# Fitting a helical minibinder to S-adenosylmethionine decarboxylase

An aspartate sits among histidines and hydrophobic side chains on a sheet of the cyanobacterial S-adenosylmethionine decarboxylase proenzyme. Our 63-residue minibinder lays two helices across this surface. All structures and binding effects described here are computed, not measured.

Target: MQSYPVGDTPLVPVGRHCILELYDCPTHLLNNPVFIKQALEEAAKVAKSTLLSEVTHHFEPYGVTGLALLAESHISIHTWPEYGYIAVDIFTCGEYAEPEKACKYLVQAFQASSHTLLTLPRGKLSPEIQKRLEESLVLQVAEC

Starting binder: NNKDIKLMIMTLMETMVSLSEAYEEIKENSDGDDDEDKAKLEFIKRRLEIDPPQFDRLMKDLQ

Modelled complex:
């Protein structure tokens, strides 16, 4: 019996972290919590991800943080309208998620003049690798 | 409300951990001579400078 068929990968999920920055966006979009909530809803749909909930928080006098909670991941948006700048992070799990397409949607939705996108794999490929990452994480994180 | 702000803080902390892990991994594997790796490290480093002020902004409104 074959011991290595295609698609018989260990059950450790492969995740991605898309780091997206949007520059020179129209200020009025960045200080609008309703628009940002709508953009998160659409981004989750475009990413082929299940949206569980979403929240926004408006800072005085400017700025919004928005969060879309997905089944085992999330999308976060942080805006600085005073600089026309948005920091976006998209975490997804599973092979069917399409977080880069959500990033492309957000670039267009916020009318960014330019952007930077970096996609990082999250290495939960085997139990041995996962154990080493968890040990490293404990050593690196100081939380209150 | 505070529940929402706490969730935003939690996800921001996850982001900072992920960025720190990626930074160390790329730095360890690259030795710093690859231009693409240098650009990735510079980008991640900039985000690690932006996220702490954002964390502070969320903490200030947590009450």
């Amino acid at each position: 019996m074959q011991s290595y068929p295609v698609g018989d990968t260990p059950l450790v999920p492969v995740g991605r972290h898309c780091i997206l920055e949007l520059y020179d966006c129209p200020t009025h979009l960045l200080n609008n919590p309703v628009f940002i909530k709508q953009a998160l809803e659409e981004a989750a749909k475009v990413a082929k991800s299940t949206l569980l909930s979403e929240v926004t928080h408006h800072f005085e006098p400017y700025g919004v943080t928005g969060l879309a909670l997905l089944a085992e991941s999330h999308i976060s948006i942080h805006t600085w309208p005073e600089y026309g700048y948005i920091a976006v992070d998209i975490f997804t799990c599973g092979e069917y998620a399409e977080p880069e397409k959500a990033c492309k949607y957000l670039v267009q939705a916020f009318q960014a003049s330019s952007h930077t996108l970096l996609t990082l794999p999250r290495g939960k490929l085997s139990p041995e690798i996962q154990k080493r990452l968890e040990e490293s994480l404990v050593l690196q994180v100081a939380e209150c | 409300n505070n529940k929402d702000i706490k969730l935003m803080i939690m996800t921001l902390m996850e982001t900072m951990v992920s960025l720190s892990e990626a930074y160390e991994e790329i730095k360890e594997n690259s030795d710093g001579d690859d231009d693409e790796d240098k650009a990735k490290l510079e980008f991640i480093k900039r985000r690690l400078e932006i996220d702490p002020p954002q964390f502070d902004r969320l903490m200030k409104d947590l009450q």

That aspartate is the target's Asp89, and it forms a salt bridge with binder Arg47. Each variant below mutates the best design so far and is compared with it.

## 1. What does M8H/S18L do?

Binder Met8 rests on target Val55, Thr56, His57 and Thr65, while binder Ser18 hydrogen-bonds to target His17 and touches Phe91.

Result: The variant ranks far lower and cannot be placed reliably on the target. Losing either a flexible hydrophobic side chain or a small polar one could be responsible.

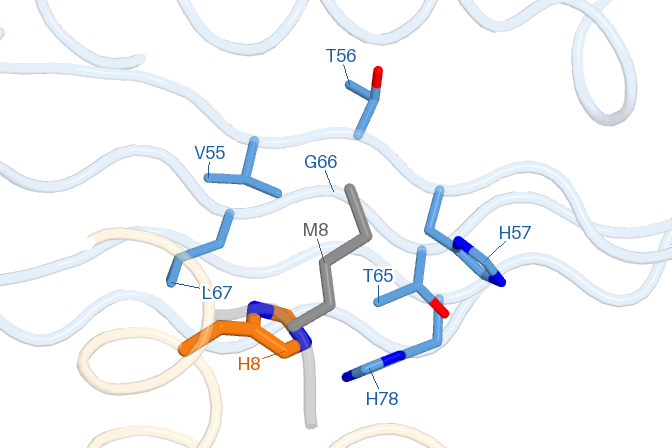
M8H near target Val55, His57 and Thr65, with the old side chain gray, the new one orange and target residues blue. Here and below, any dashes link polar atoms that lie close in one sampled model; the description keeps to bonds found in a majority of the models.

## 2. How does I5N/R46N/R47V fare?

Binder Ile5 touches target His57. Binder Arg46 bonds to target Glu21 and Tyr23, and its neighbor Arg47 pairs with target Asp89.

Result: The predicted effect is strongly negative, leaving no dependable pose. Removing the salt bridges is a plausible cause, though I5N may contribute.

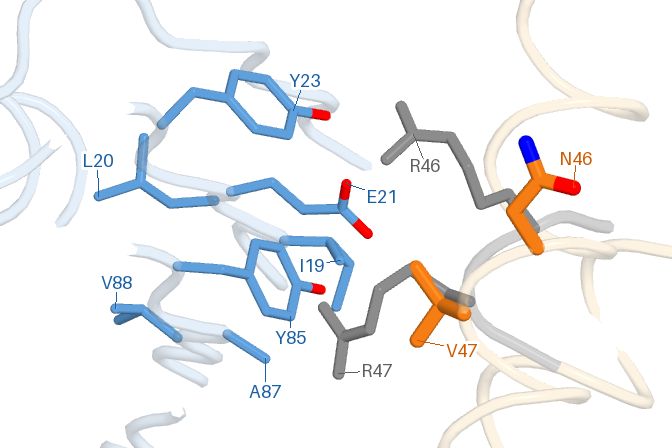
R47V and R46N beside target Ile19, Glu21 and Tyr23.

## 3. What about S18H/I44K?

Binder Ser18 bonds to target His17, and binder Ile44 leans on target Leu118.

Result: It ranks far lower, and its placement is uncertain. Histidine may crowd the serine's site, or lysine's charge may suit the leucine poorly.

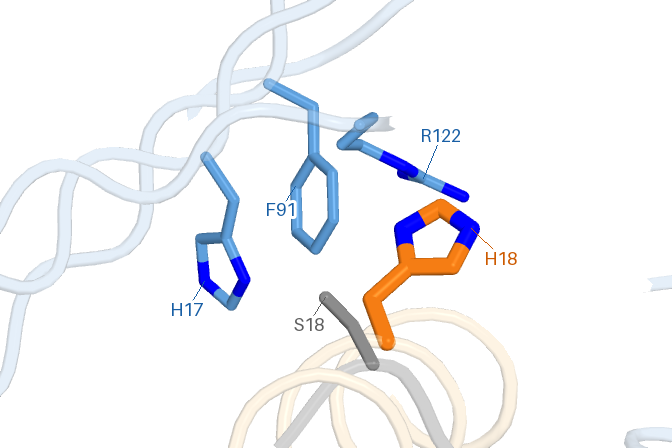
S18H, overlaid on the earlier pose, near target His17 and Phe91.

## 4. What follows from T11V/A22G?

Binder Thr11 sits against target Leu67 and His74, while binder Ala22 grazes target Leu120.

Result: The variant ranks higher, and both mutations carry forward. Val11 keeps the Leu67 contact, and Gly22 stays peripheral. Swapping a hydroxyl for a methyl probably suits the leucine, although neither mutation is tested alone.

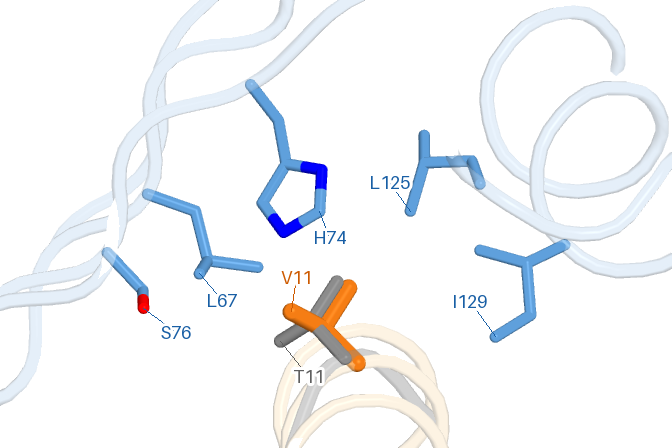
T11V near target Leu67 and His74, with the old binder overlaid on the new pose.

## 5. Where does E14T/F43S/I50Y land?

Binder Glu14 touches target Ile129, binder Phe43 covers target Ile19, Glu21, Thr116 and Leu118, and binder Ile50 meets target Trp80 and Tyr85.

Result: The ranking is about level, so nothing is kept. Thr14 and Ser43 hardly reach the target, and Tyr50 retains only Tyr85. A new hydrogen bond from binder Arg47 to the backbone of target Val88 may offset the lost packing.

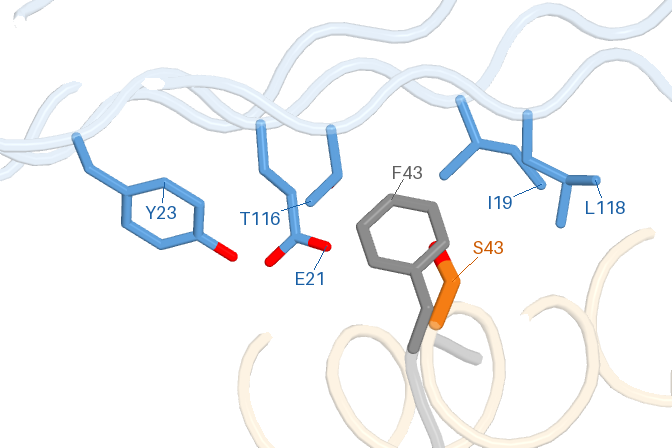
F43S over target Ile19, Glu21, Thr116 and Leu118.

## 6. Does I44L matter?

Binder Ile44 contacts target Leu118, and this mutation simply moves its branch point.

Result: The predicted effect is positive, and Leu44 is kept. It still meets Leu118, while binder Leu7 and Thr15 gain contacts with target Leu69 and Phe91, respectively. The helices may settle more snugly, even though binder Asp51 now approaches the like-charged target Asp89.

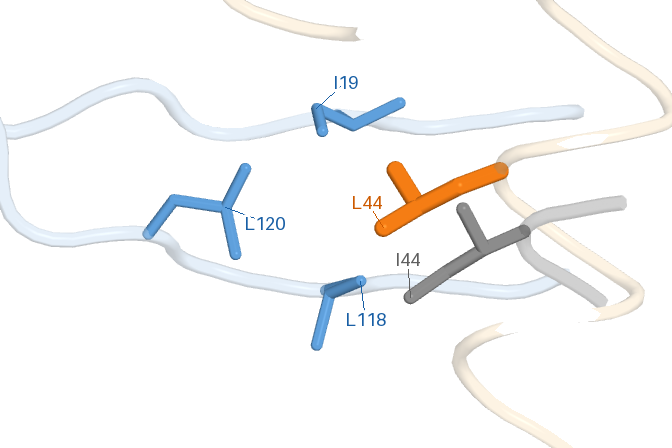
I44L beside target Ile19, Leu118 and Leu120.

## 7. How does D4F/E14M/R46N compare?

Binder Asp4 and Glu14 touch target Val55 and Ile129, respectively, and binder Arg46 pairs with target Glu21.

Result: It ranks lower. Phe4 adds target Gln140 and Met14 adds target Leu125, but Asn46 finds no lasting partner, and the packing gained with I44L disappears. Peripheral contacts seemingly cannot repay these losses.

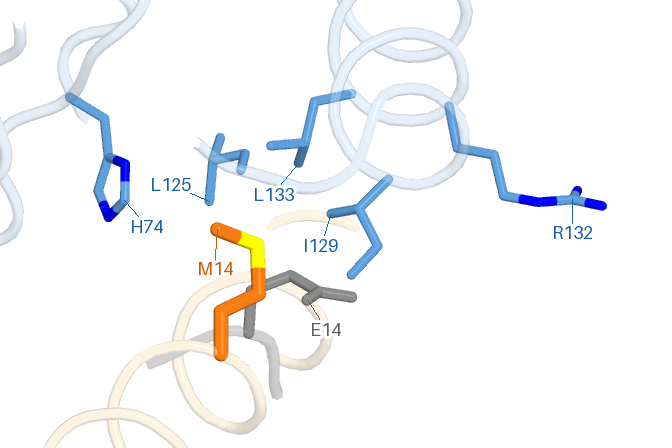
E14M near target Leu125 and Ile129.

## 8. What comes of T15D/S18M/I50V?

Binder Thr15 lies against target Asp89 and Phe91. Binder Ser18 bonds to target His17, and binder Ile50 spans target Trp80 and Tyr85.

Result: The predicted effect is roughly neutral, and nothing carries forward. Asp15 hydrogen-bonds to target His74 and Ser76, a gain that repulsion from Asp89 may cancel. Met18 rests against His17 and Phe91, while Val50 loses Tyr85.

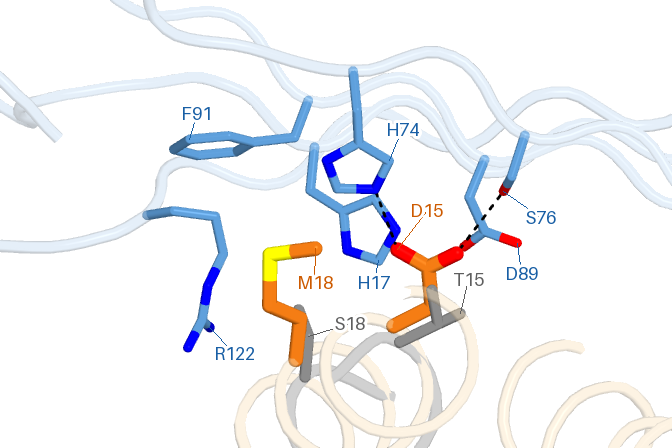
T15D and S18M among target His17, His74, Ser76 and Asp89.

## 9. What does S18N/F43W change?

Binder Ser18 contacts target His17 and Phe91, and binder Phe43 covers the patch around target Ile19.

Result: This pair ranks lower. Asn18 keeps the His17 bond and adds bonds to the target backbone, while Trp43 bonds to target Glu21 and Thr116 but leaves Ile19. The richer contacts do not readily explain the drop.

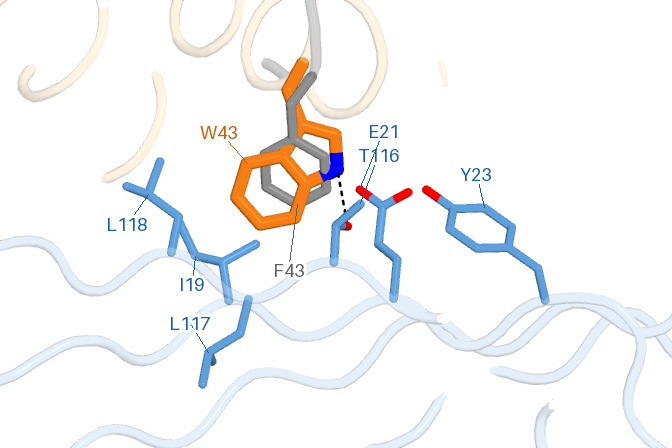
F43W near target Ile19, Glu21 and Thr116.

## 10. How does K3E/M10R/R46H do?

Binder Lys3 skims target Gln140, and binder Met10 skims target Arg132 and Ser136. Binder Arg46 holds the salt bridge to target Glu21.

Result: It ranks higher and becomes the best design so far. His46 hydrogen-bonds to Glu21 and lies against target Tyr85, while Glu3 and Arg10 make no persistent contact. A ring that both bonds and packs may help, but the credit cannot be separated among the mutations.

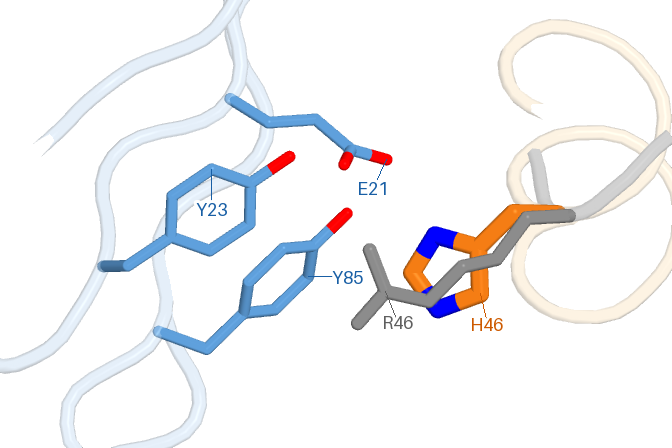
R46H beside target Glu21, Tyr23 and Tyr85.

## 11. What happens with L19M/D61A?

Binder Leu19 touches target His17 and Ile19. Binder Asp61 hydrogen-bonds to target His57 and touches Phe59.

Result: The predicted effect is strongly negative. Met19 loses His17, and Ala61 touches His57 without bonding to it. Loosening both helices at once may explain the size of the fall.

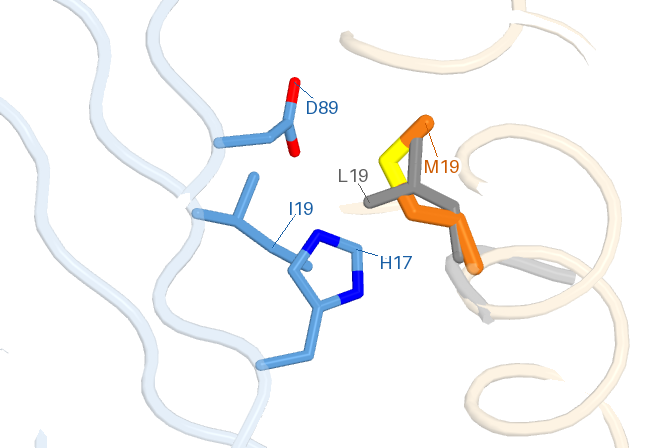
L19M near target His17 and Ile19.

## 12. And R57K/D61Y?

Binder Arg57 touches target Phe59 and bonds to the backbone of target Tyr62, while binder Asp61 bonds to target His57.

Result: The variant ranks lower. Lys57 and Tyr61 preserve the packing but not the hydrogen bonds, and binder Gln54 loses Phe59. This suggests that packing alone is insufficient here.

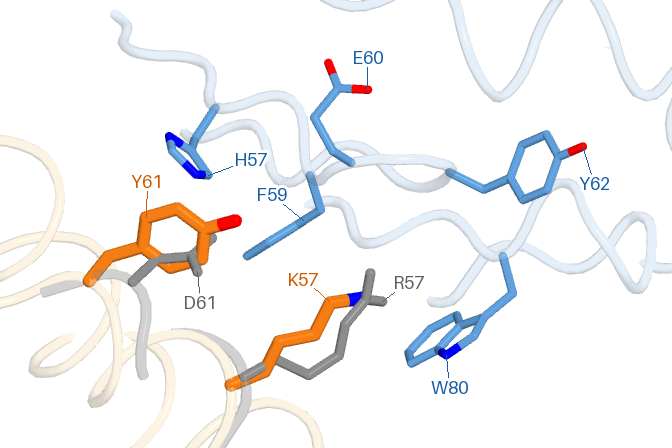
D61Y and R57K around target His57, Phe59 and Tyr62.

## 13. Where does M13L/T15D/I50V rank?

Binder Met13 has no regular partner. Binder Thr15 meets target Asp89 and Phe91, and binder Ile50 meets target Trp80 and Tyr85.

Result: It roughly ties and is not kept. Leu13 remains unengaged, and Val50 holds both aromatic partners. Asp15 again bonds to target His74 and Ser76 beside Asp89, probably repeating the earlier trade-off.

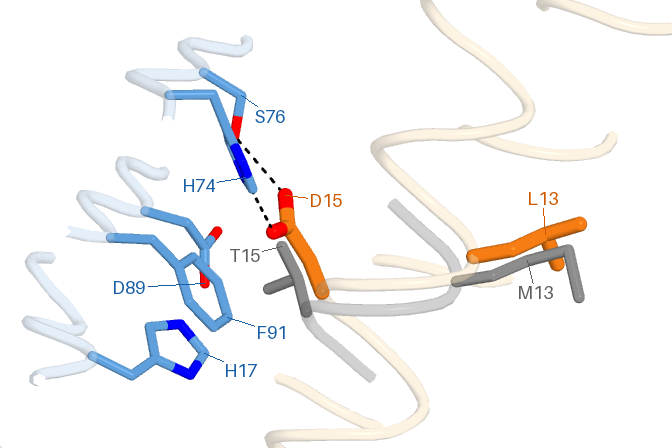
T15D and M13L, with target His74, Ser76 and Asp89.

## 14. What is the effect of S18M/Q54N?

Binder Ser18 bonds to target His17. Binder Gln54 hydrogen-bonds to target Thr65 and His78 while nestling against Phe59 and Trp80.

Result: The predicted effect is negative. Asn54 loses Thr65 and Phe59, presumably because it is shorter. Met18 reaches target Arg122 and Leu125 but, unlike in variant 8, leaves His17, so either mutation could contribute.

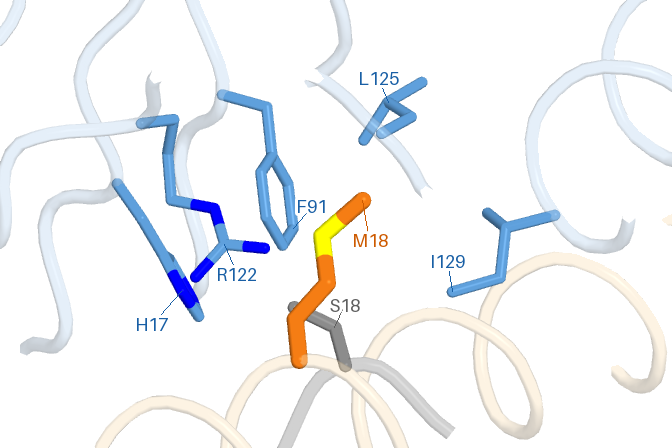
S18M among target His17, Phe91, Arg122 and Leu125.

## 15. Does E21D make a difference?

The binder's own Glu21 has no stable contact with the target.

Result: The ranking is essentially unchanged, and glutamate stays. Asp21 only brushes target Arg122, so shortening this acid probably alters little.

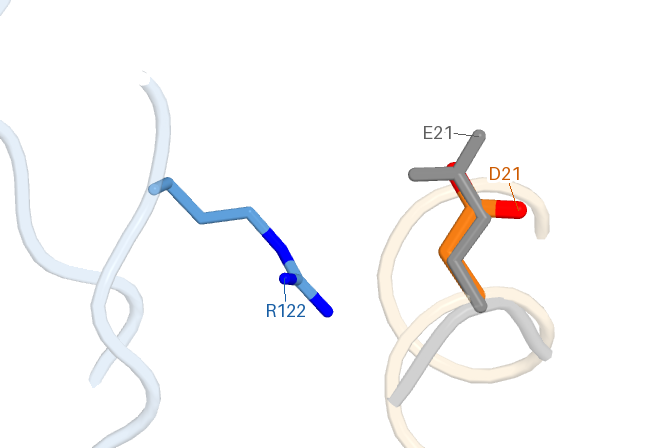
E21D near target Arg122.

## 16. How does S18M/L19M/I50V turn out?

Binder Ser18 and Leu19 both contact target His17, and binder Ile50 sits on target Trp80 and Tyr85.

Result: It ranks lower. Val50 keeps its partners, but neither methionine touches His17. Together with variants 11 and 14, this suggests that contact with the histidine matters.

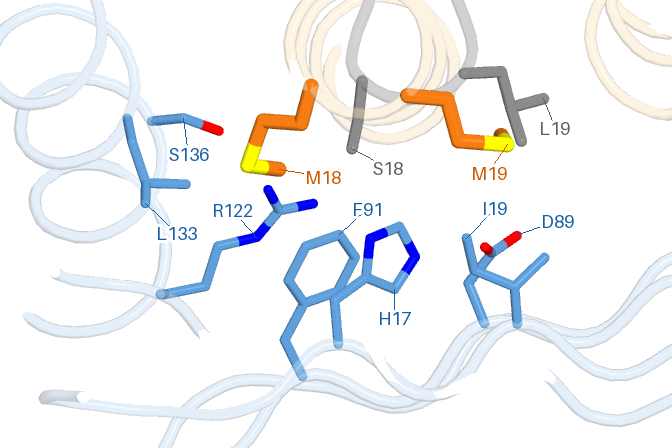
S18M and L19M near target His17, Ile19 and Phe91.

## 17. What does V11Y/Q54H/R57L bring?

Binder Val11 touches target Leu67, binder Gln54 bonds to target Thr65 and His78, and binder Arg57 bonds to the target backbone at Tyr62.

Result: The combination ranks lower. Tyr11 adds target Leu69 and His74, and His54 preserves glutamine's bonds, but Leu57 cannot make the backbone bond. That loss, shared with variant 12, may matter, as may tyrosine's bulk.

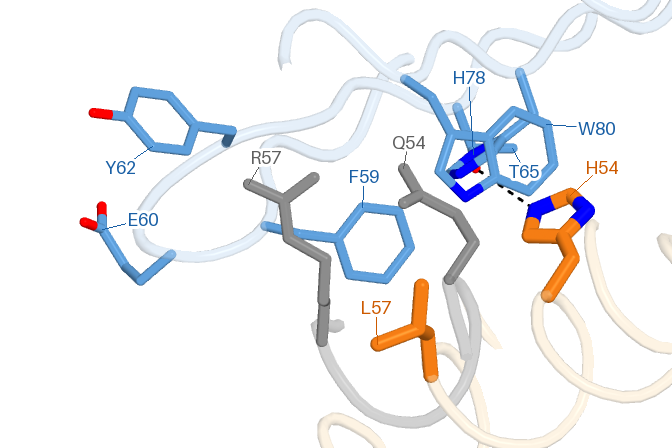
Q54H and R57L near target Phe59, Tyr62, Thr65 and His78.

## 18. What about T15N/I50V/Q54N?

Binder Thr15 touches target Asp89 and Phe91. Binder Ile50 and Gln54 share target Trp80, with the glutamine also reaching target Phe59, Thr65 and His78.

Result: The predicted effect is negative. Asn15 bonds to target His74, Ser76 and Asp89 but leaves Phe91, and Val50 keeps its contacts. Asn54 again loses Thr65 and Phe59, making its shorter reach a likely contributor.

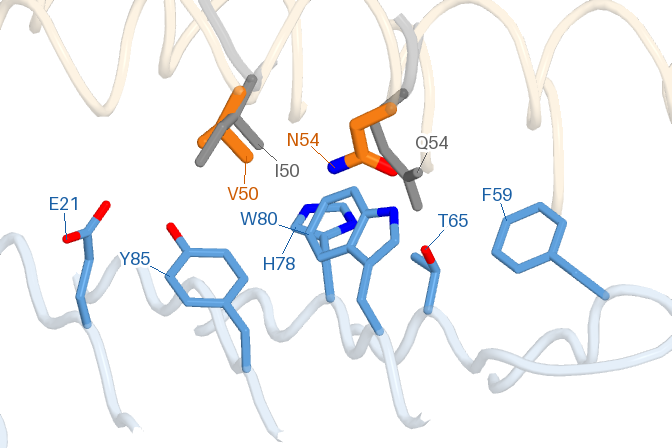
Q54N and I50V near target Thr65, His78, Trp80 and Tyr85.

## What this target wants

The best design is variant 10, which carries K3E/M10R/T11V/A22G/I44L/R46H. It ranks far higher than the start, with a confidently predicted interface.

Final binder: NNEDIKLMIRVLMETMVSLSEGYEEIKENSDGDDDEDKAKLEFLKHRLEIDPPQFDRLMKDLQ

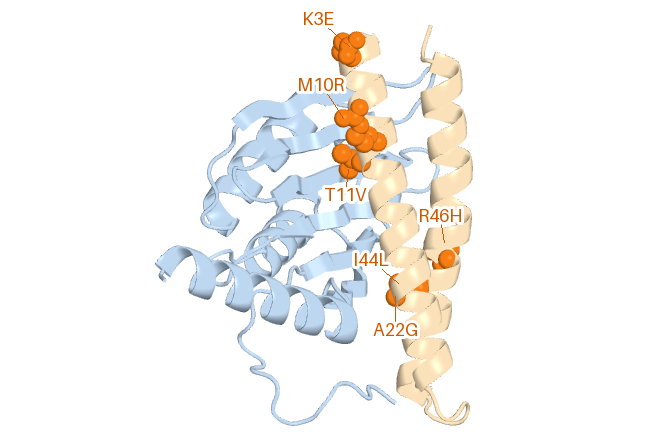
The final complex, with the target pale blue, the binder pale orange and mutated side chains as orange spheres.

On the binder's first helix, the predictions favor hydrophobic Leu7, Met8 and Val11 over the target patch from Val55 to Leu67 and Leu69. Further along, they favor a small polar Ser18 and a branched Leu19 against target His17.

On the second helix, they favor leucine at position 44 against target Leu118, the only gain traced to a single mutation. They also favor partners for the target's acids: binder His46 for Glu21 and binder Arg47 for Asp89. Binder Gln54, Arg57 and Asp61 add hydrogen bonds around target Phe59. Binder positions 15, 43 and 50 appear more tolerant.

Since most mutations come in groups, the cautions are tentative. The predictions argue against stripping the acids of their partners, shortening binder Gln54, giving up the hydrogen bonds of binder Arg57 and Asp61, or pulling away from target His17. Bulkier side chains that add contacts do not reliably improve predicted binding.